# Swaps in an antibody Fv against Thermonema acyl carrier protein

A lysine stood out at the site on acyl carrier protein from Thermonema: in the starting model, three light-chain aspartates formed salt bridges with it while the heavy chain hydrogen-bonded to its backbone. All structures and binding outcomes here were computational estimates, and none was measured.

Target sequence: MDEILQKLRDILSEKLGIQPSLVVPEAHLVKDLGIDSLDYIEIIMELEQVYNISIPETDSEHFRTVEDVMLYVYDKELKKTA

Starting Fv: VH: EVQLVESGGGLIQPGGSLRLSCVVSGFDIDDHQMSWIRQAPGKGLEWVSVIYSPSRIRYADSVKGRFTISRDSSQNTLYLQMNSLRAEDTAVYYCARLSSDSHAWGQGTLVTVSS VL: DIQMTQSPSPLSASVGDRVTITCQASQDIIDDLNWYQQKPGKAPKLLIHDATNLEAGVPSRFSGSGSGTDFTFTISSLQPEDIATYYCQQDYNYPFTFGGGTKVEIK

The predicted pose of the binder on its target:
């Protein structure tokens, strides 16, 4: 979980210029990080590439917080190792 | 103790410019979104602008192209540069931190745009 | 833009009355709805965030409920110090927008 949070901070900082200190698990993607629809698409694509996973829109449309993303990625990573 | 103190308001003619300042203590403005909210006399609240970083800024359509939000991290100060002022910009302007887990508001500074 | 429609405005009630204010969003905002209290000459004060979560230090007579498009703010027993204007505000998407406000008065 901490590894996923740090990776997410790196992605958001590098790709979108988001201050890493804003990226905490309870942060809302829109109101706390200022993520718009284009940013969102880029984040999903980067996560798919970094973790070698598929994130369909039906799953990603429910992401509201950093923690939502972290838990989703964590679950996908657990299923790979099963 | 968290404090936000606005200044720079006053009376200005239409077409003029003002710069509002918000000096912040008790937290680092770089670690939070910082917002300007305004309230016309006797009216409701209107969101004006937010800054997350120098490259991540949003404006209300009513002020886009005329107002510029910025910050000075070394002085922990938020700014609003207001150009091409109109009568409808008359309001009390509040500086605010509106993070989902914590809110803080200044006392407001009055801007009056009148001939 | 997400329009927030707030009612009633104004509202007159007696001390001890249960006061109910409603707020309707023009689209689904899940629970990204805040309630503020504003007294004359003062900045707004956040009372409730995410529709139902009471801020620390806010008296328990204040409560919020609802999700989606329909939200309710309740004062269970109106006190004299609750005379203020109350605003709902969505923070689901930019531009963040406020309801028109409800001025609560003692009759």
């Amino acid at each position: 979980m901490d590894e996923i949070l740090q990776k997410l901070r790196d992605i958001l900082s590098e790709k979108l210029g988001i201050q890493p200190s804003l990226v905490v698990p309870e942060a809302h993607l829109v109101k706390d990080l200022g993520i718009d629809s284009l940013d969102y698409i880029e984040i999903i694509m980067e996560l798919e590439q970094v973790y070698n996973i598929s994130i369909p829109e039906t799953d990603s449309e429910h992401f509201r917080t950093v923690e939502d993303v972290m838990l989703y990625v964590y679950d996908k990573e657990l299923k790979k190792t099963a | 103790e968290v404090q936000l103190v606005e200044s720079g308001g006053g009376l200005i003619q239409p077409g003029g410019s003002l710069r509002l300042s918000c000096v912040v203590s008790g937290f680092d403005i770089d670690d939070h979104q910082m917002s300007w909210i305004r309230q016309a006399p006797g009216k409701g609240l209107e969101w004006v602008s937010v800054i997350y970083s120098p490259s991540r800024i949003r404006y209300a359509d009513s002020v886009k192209g005329r107002f510029t939000i910025s910050r000075d991290s070394s002085q922990n100060t938020l700014y609003l540069q207001m150009n091409s002022l109109r009568a409808e910009d008359t309001a009390v302007y509040y500086c605010a931190r509106l993070s989902s887990d914590s809110h803080a508001w200044g006392q407001g500074t009055l801007v009056t745009v009148s001939s | 833009d997400i329009q927030m429609t707030q009612s009633p405005s104004p509202l007159s009630a007696s001390v001890g009355d249960r006061v109910t204010i409603t707020c309707q969003a023009s689209q689904d905002i899940i629970d990204d709805l805040n309630w503020y209290q504003q007294k004359p000459g003062k900045a707004p004060k956040l009372l409730i965030h995410d529709a139902t979560n009471l801020e620390a230090g806010v008296p328990s007579r204040f409560s919020g409920s609802g999700s989606g498009t329909d939200f309710t703010f309740t004062i269970s027993s109106l006190q004299p110090e609750d005379i203020a204007t109350y605003y709902c505000q969505q923070d689901y998407n930019y531009p963040f927008t406020f309801g028109g406000g409800t001025k609560v008065e003692i009759k």

Numbering runs sequentially along each chain, without an antibody scheme, and the lysine was target Lys31. Antibody residues are marked heavy or light. Each variant was built on the current lead, initially the starting Fv.

## Light p.Asp91Trp

Light Asp91, in CDR-L3, lay against target Lys31 and formed a salt bridge with it. With the current lead as the baseline, swapping it for tryptophan lowered predicted affinity. The indole still touched the lysine, but the salt bridge was gone. Such a large ring may have fitted poorly, and it found no new partner in return.

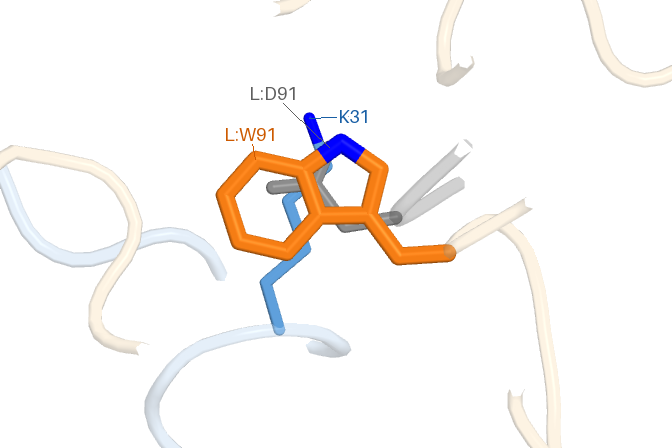
Light p.Asp91Trp beside target Lys31, with the old side chain in gray, the new one in orange and the target in blue. Throughout, dashed lines are the polar contacts of just the one model drawn; the discussion ignores those that don't recur across predictions.

## Heavy p.Ser100Leu

Heavy Ser100, in CDR-H3, touched target His28 and Lys31 and hydrogen-bonded to target Asp32 through both side chain and backbone. The leucine variant was predicted to bind less tightly than the current lead. Leucine kept the backbone bond and settled against target Val24, Glu26, Ala27 and Asp32. In this setting, the new packing apparently did not repay the loss of serine's contacts.

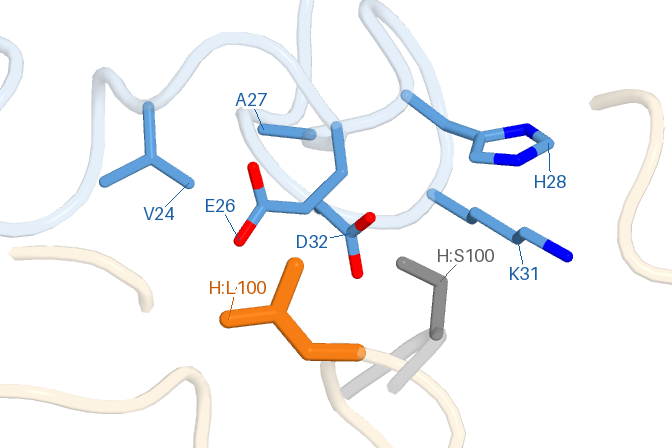
Heavy p.Ser100Leu with target Val24, Glu26, Ala27, His28, Lys31 and Asp32.

## Heavy p.Arg56Tyr

Heavy Arg56, in CDR-H2, hydrogen-bonded to the target backbone at Leu16, Leu33 and Gly34, touched Ile18 and formed a salt bridge with Asp39. Given tyrosine here, the model expected greatly diminished binding. The new side chain could not be placed reliably, so its contacts offered no explanation, although a rigid ring may have been hard to accommodate.

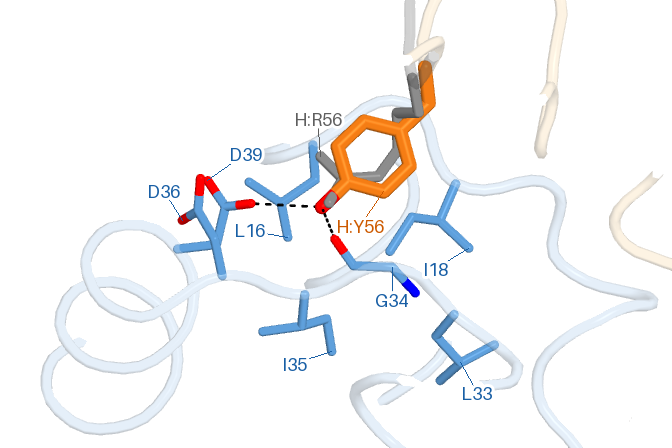
Heavy p.Arg56Tyr with target Leu16, Ile18, Leu33, Gly34 and Asp39.

## Heavy p.Arg56Ile

This swap replaced the same arginine, with its backbone bonds and salt bridge, by a branched hydrocarbon. The variant was expected to bind about as tightly as the current lead and was not kept. Isoleucine rested against target Leu16, Ile18 and Gly34. Heavy Ser55 and light Tyr94 gained bonds to the target backbone, while heavy Ser100 lost its packing against target Lys31. These gains plausibly offset the losses, suggesting that the positive charge was dispensable.

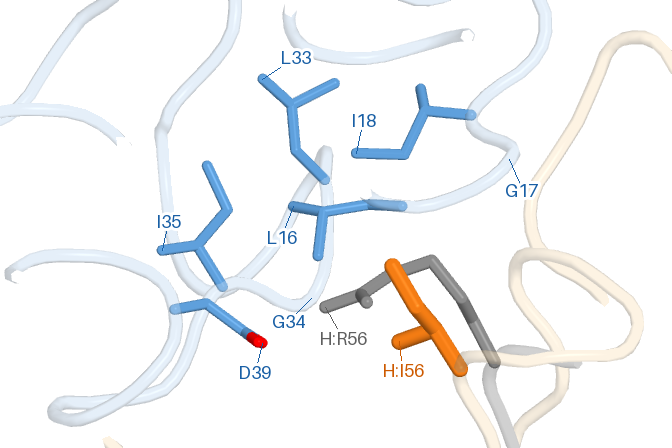
Heavy p.Arg56Ile with target Leu16, Ile18, Gly34 and Asp39.

## Light p.Asp50Gly

Light Asp50, in CDR-L2, supplied another of the salt bridges to target Lys31. Computed binding for the glycine variant was essentially unaltered, and the aspartate stayed. Glycine made no lasting contact, and heavy Gln33 lost its bond to the lysine's backbone. With two other aspartates around the lysine, this bridge may have been redundant.

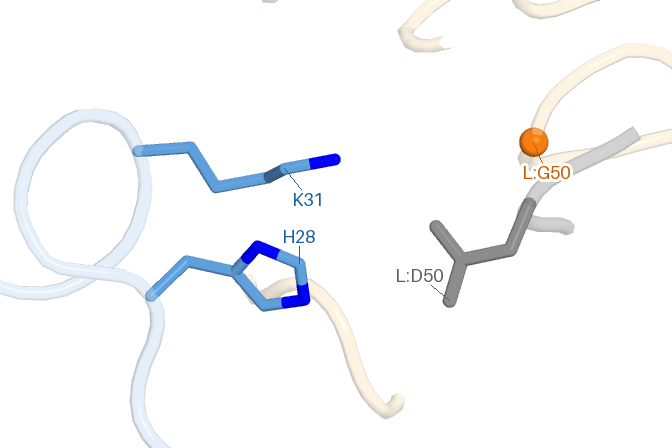
Light p.Asp50Gly with target His28 and Lys31.

## Light p.Tyr94Phe

Light Tyr94, in CDR-L3, leaned on target Val30, and the swap removed only its hydroxyl. Predicted binding afterward was stronger, making this variant the current lead. Phenylalanine touched both target Val30 and Gly34, although heavy Gln33 lost its bond to the backbone of target Lys31. A ring with no polar tip to satisfy probably sat more comfortably on this patch.

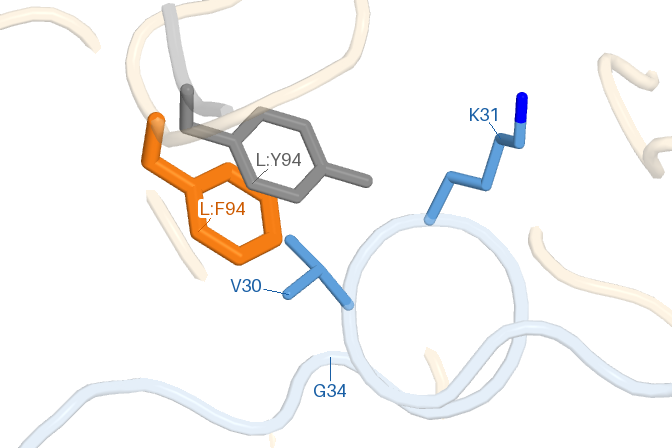
Light p.Tyr94Phe with target Val30, Lys31 and Gly34.

## Heavy p.Ser55Arg

Heavy Ser55, in CDR-H2, only grazed target Leu16 and Gly17. Relative to the current lead, arginine kept predicted affinity near baseline and was not adopted. It lay against target Gly17, and neighboring heavy Arg56 gained contact with target Gly34. The added charge formed no salt bridge, which may explain why the longer side chain made little difference.

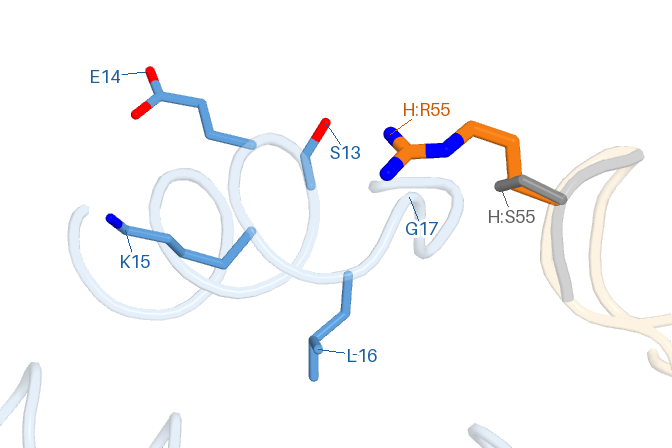
Heavy p.Ser55Arg with the target stretch from Ser13 to Gly17.

## Light p.Asp91Glu

This swap lengthened light Asp91, still paired with target Lys31, by one methylene. The variant was predicted to bind about as well as the current lead, which stayed in place. Glutamate preserved both the packing and the salt bridge, but light Asp32 lost its own bridge to the lysine and heavy Ser100 no longer pressed against it. The longer acid seemed to rearrange the lysine's surroundings without net benefit.

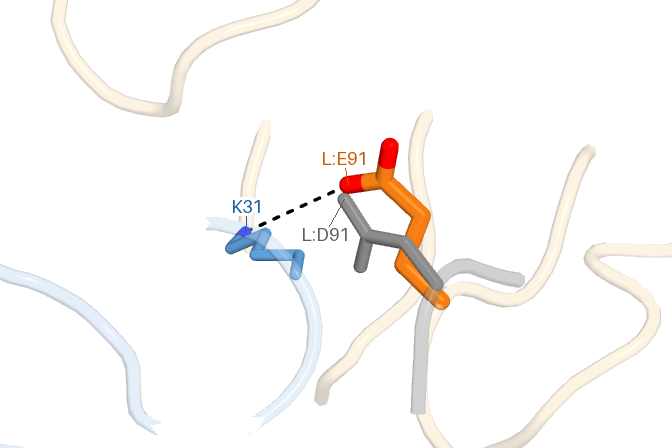
Light p.Asp91Glu with target Lys31.

## Heavy p.Tyr52His

Heavy Tyr52, in CDR-H2, covered target Leu22 and the run from Lys31 to Gly34, with a hydrogen bond to the Lys31 backbone. Given histidine, the model expected diminished binding. The smaller ring bonded to the backbone of target Lys31 and Gly34 but no longer packed against Leu22 or Lys31. Heavy Asp31 also lost its bond to target Ser21. New backbone bonds from heavy Gln33 and Ser55 apparently could not replace tyrosine's broad coverage.

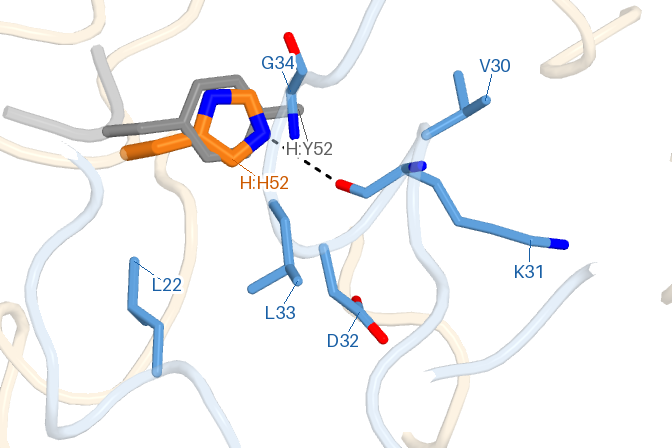
Heavy p.Tyr52His with target Leu22 and Val30 through Gly34.

## Light p.Asp91Tyr

Here a phenol ring replaced light Asp91, the acid that lay against target Lys31 and paired with its charge. Compared with the current lead, the variant was expected to bind more tightly, and the swap was carried forward alongside light p.Tyr94Phe.

Tyrosine touched target His28 as well as Lys31. Light Asp32 traded its salt bridge with the lysine for a hydrogen bond to target His28, and heavy Gln33 and Ser100 gained bonds to the lysine, while heavy Ser53 lost one to target Gly17. Unlike the bulkier tryptophan, tyrosine reached a second target residue, which may have helped outweigh the lost charge pairs.

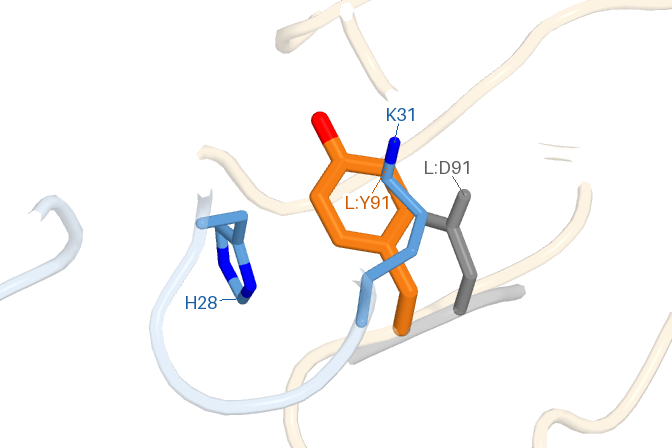
Light p.Asp91Tyr with target His28 and Lys31.

## Heavy p.Ser100Leu alongside light Tyr91 and Phe94

In the current lead, heavy Ser100 now hydrogen-bonded to target Lys31 and Asp32. The computation for leucine gave roughly unaltered binding, and serine was retained. Leucine again met target Val24, Glu26 and Ala27, but this time its backbone bonded to both Lys31 and Asp32 of the target. That extra bond might explain why a previously costly swap had become neutral.

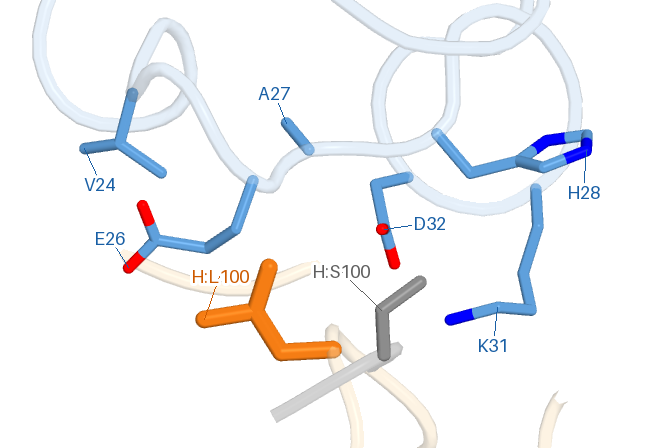
Heavy p.Ser100Leu with target Val24, Glu26, Ala27, Lys31 and Asp32.

## Heavy p.Leu98Tyr

Heavy Leu98, in CDR-H3, made only glancing contact with target Lys31 and Asp32. Modelled binding after the swap to tyrosine was weaker. The ring merely brushed target Asp32, while heavy Ser100 lost hydrogen bonds to both target residues and heavy Tyr52 lost contact with target Leu22. The added bulk seemed to disturb its neighbors while contributing little itself.

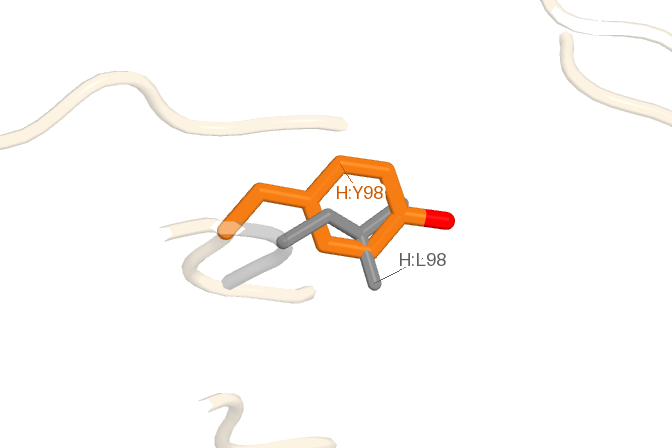
Close-up of heavy p.Leu98Tyr, with no target residue near enough to be drawn.

## Heavy p.Tyr52Ser

Heavy Tyr52 still spanned target Leu22 and Lys31 through Gly34, bonding to the target backbone at Val30 and Lys31. Against the current lead, serine sharply lowered predicted affinity. It scarcely reached target Gln19, Leu22 and Leu33, and new contacts from heavy Gln33 and Ser53 did not compensate. Together with the histidine result, this suggested that the cost grew as more of the ring's surface was removed.

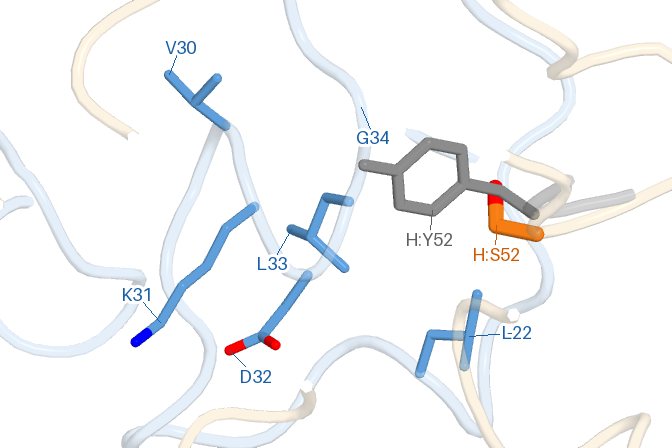
Heavy p.Tyr52Ser with target Leu22 and Val30 through Gly34.

## Heavy p.Arg56Trp

Heavy Arg56 now touched target Leu16 and Ile18, bonded to the target backbone at Leu16 and Gly34, and kept its salt bridge with Asp39. The tryptophan variant was predicted to bind less tightly than the current lead. The indole contacted target Leu16, Ile18, Gly34 and Asp39 and bonded to the Leu33 backbone, but heavy Asp31 lost its bond to target Ser21. As with tyrosine, a large ring probably suited this spot poorly, however much it touched.

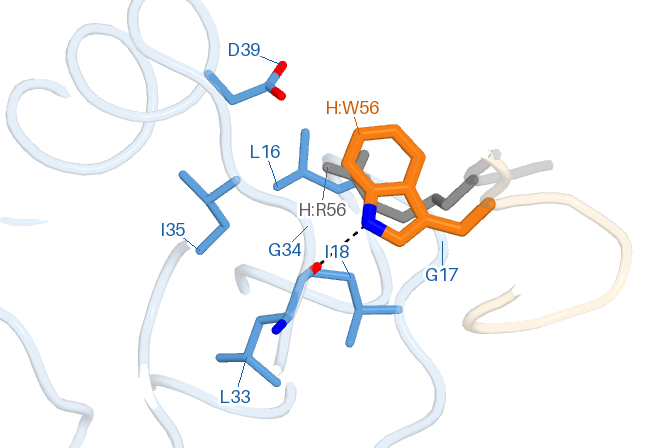
Heavy p.Arg56Trp with target Leu16, Ile18, Leu33, Gly34 and Asp39.

## Heavy p.Leu98Trp

This swap put an indole in place of heavy Leu98, at the fringe of target Lys31 and Asp32. Given tryptophan, the model expected reduced binding. The new residue only skimmed target Asp32, and no other contacts changed, so they did not explain the result. Crowding within the antibody was one possibility that fitted both aromatic swaps here.

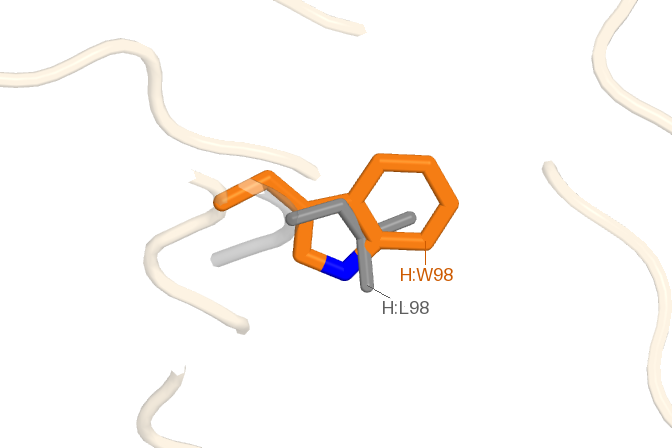
Close-up of heavy p.Leu98Trp, with no target residue close enough to appear.

## Heavy p.Arg56Thr

A short, branched alcohol replaced heavy Arg56, which had linked target Leu16, Ile18, Gly34 and Asp39. The variant was expected to bind more tightly than the current lead and took its place.

Threonine bonded to the backbone of target Leu16 and rested on Gly34. Heavy Ser53 and Ser55 also gained bonds to that leucine's backbone, and heavy Ser53 met target Gly17, although heavy Tyr52 lost contact with target Leu22. The compact side chain likely let CDR-H2 settle closer to the target's main chain. Target Asp39 still had a salt bridge, now with heavy Arg58.

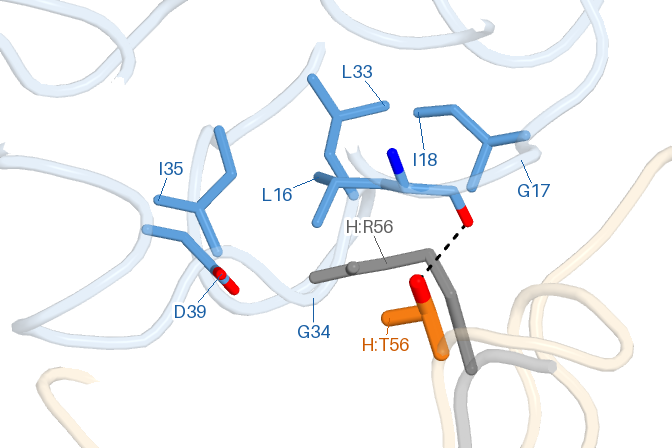
Heavy p.Arg56Thr with target Leu16, Gly17, Ile18, Gly34 and Asp39.

## Heavy p.Arg56Thr with light p.Asp91Tyr and p.Tyr94Phe

The best design overall carried these three swaps. It was predicted to bind far more tightly than the starting Fv, and its interface was modelled with confidence.

Final Fv: VH: EVQLVESGGGLIQPGGSLRLSCVVSGFDIDDHQMSWIRQAPGKGLEWVSVIYSPSTIRYADSVKGRFTISRDSSQNTLYLQMNSLRAEDTAVYYCARLSSDSHAWGQGTLVTVSS VL: DIQMTQSPSPLSASVGDRVTITCQASQDIIDDLNWYQQKPGKAPKLLIHDATNLEAGVPSRFSGSGSGTDFTFTISSLQPEDIATYYCQQYYNFPFTFGGGTKVEIK

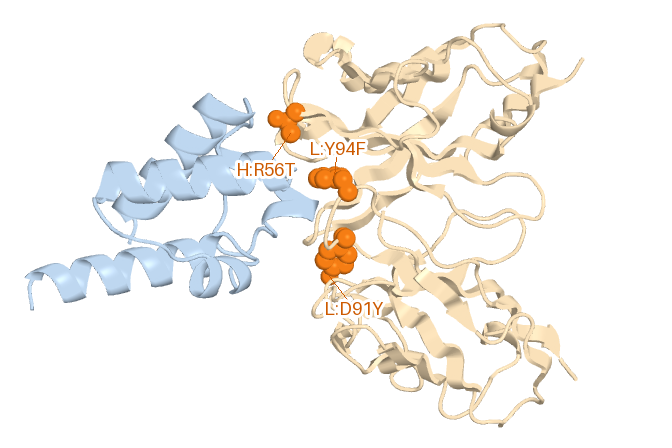
The whole final complex, with the target in pale blue, the antibody in pale orange and the side chains that differ from the start as orange spheres.

## What the predictions favored

The predictions favored aromatic rings around the target stretch from His28 to Gly34: tyrosine at heavy 52, tyrosine at light 91 and phenylalanine at light 94. Along target Leu16 to Ile18, they favored small hydrogen-bonding side chains, with threonine at heavy 56 beside serines at heavy 53 and 55.

Heavy Ser100 hydrogen-bonded to target Lys31 and Asp32, and leucine never improved on it. Salt bridges remained from heavy Arg58 to target Asp36 and Asp39, and from light Asp31 and Asp32 to target Arg64, though no swap tested them. Target Lys31, by contrast, had no salt bridge in the best design.

The swaps to avoid, by these predictions, were smaller residues at heavy 52, large rings at heavy 56 or 98, and tryptophan at light 91. At the positions tested, a side chain of fitting size and shape appeared to matter more than keeping every charge pair.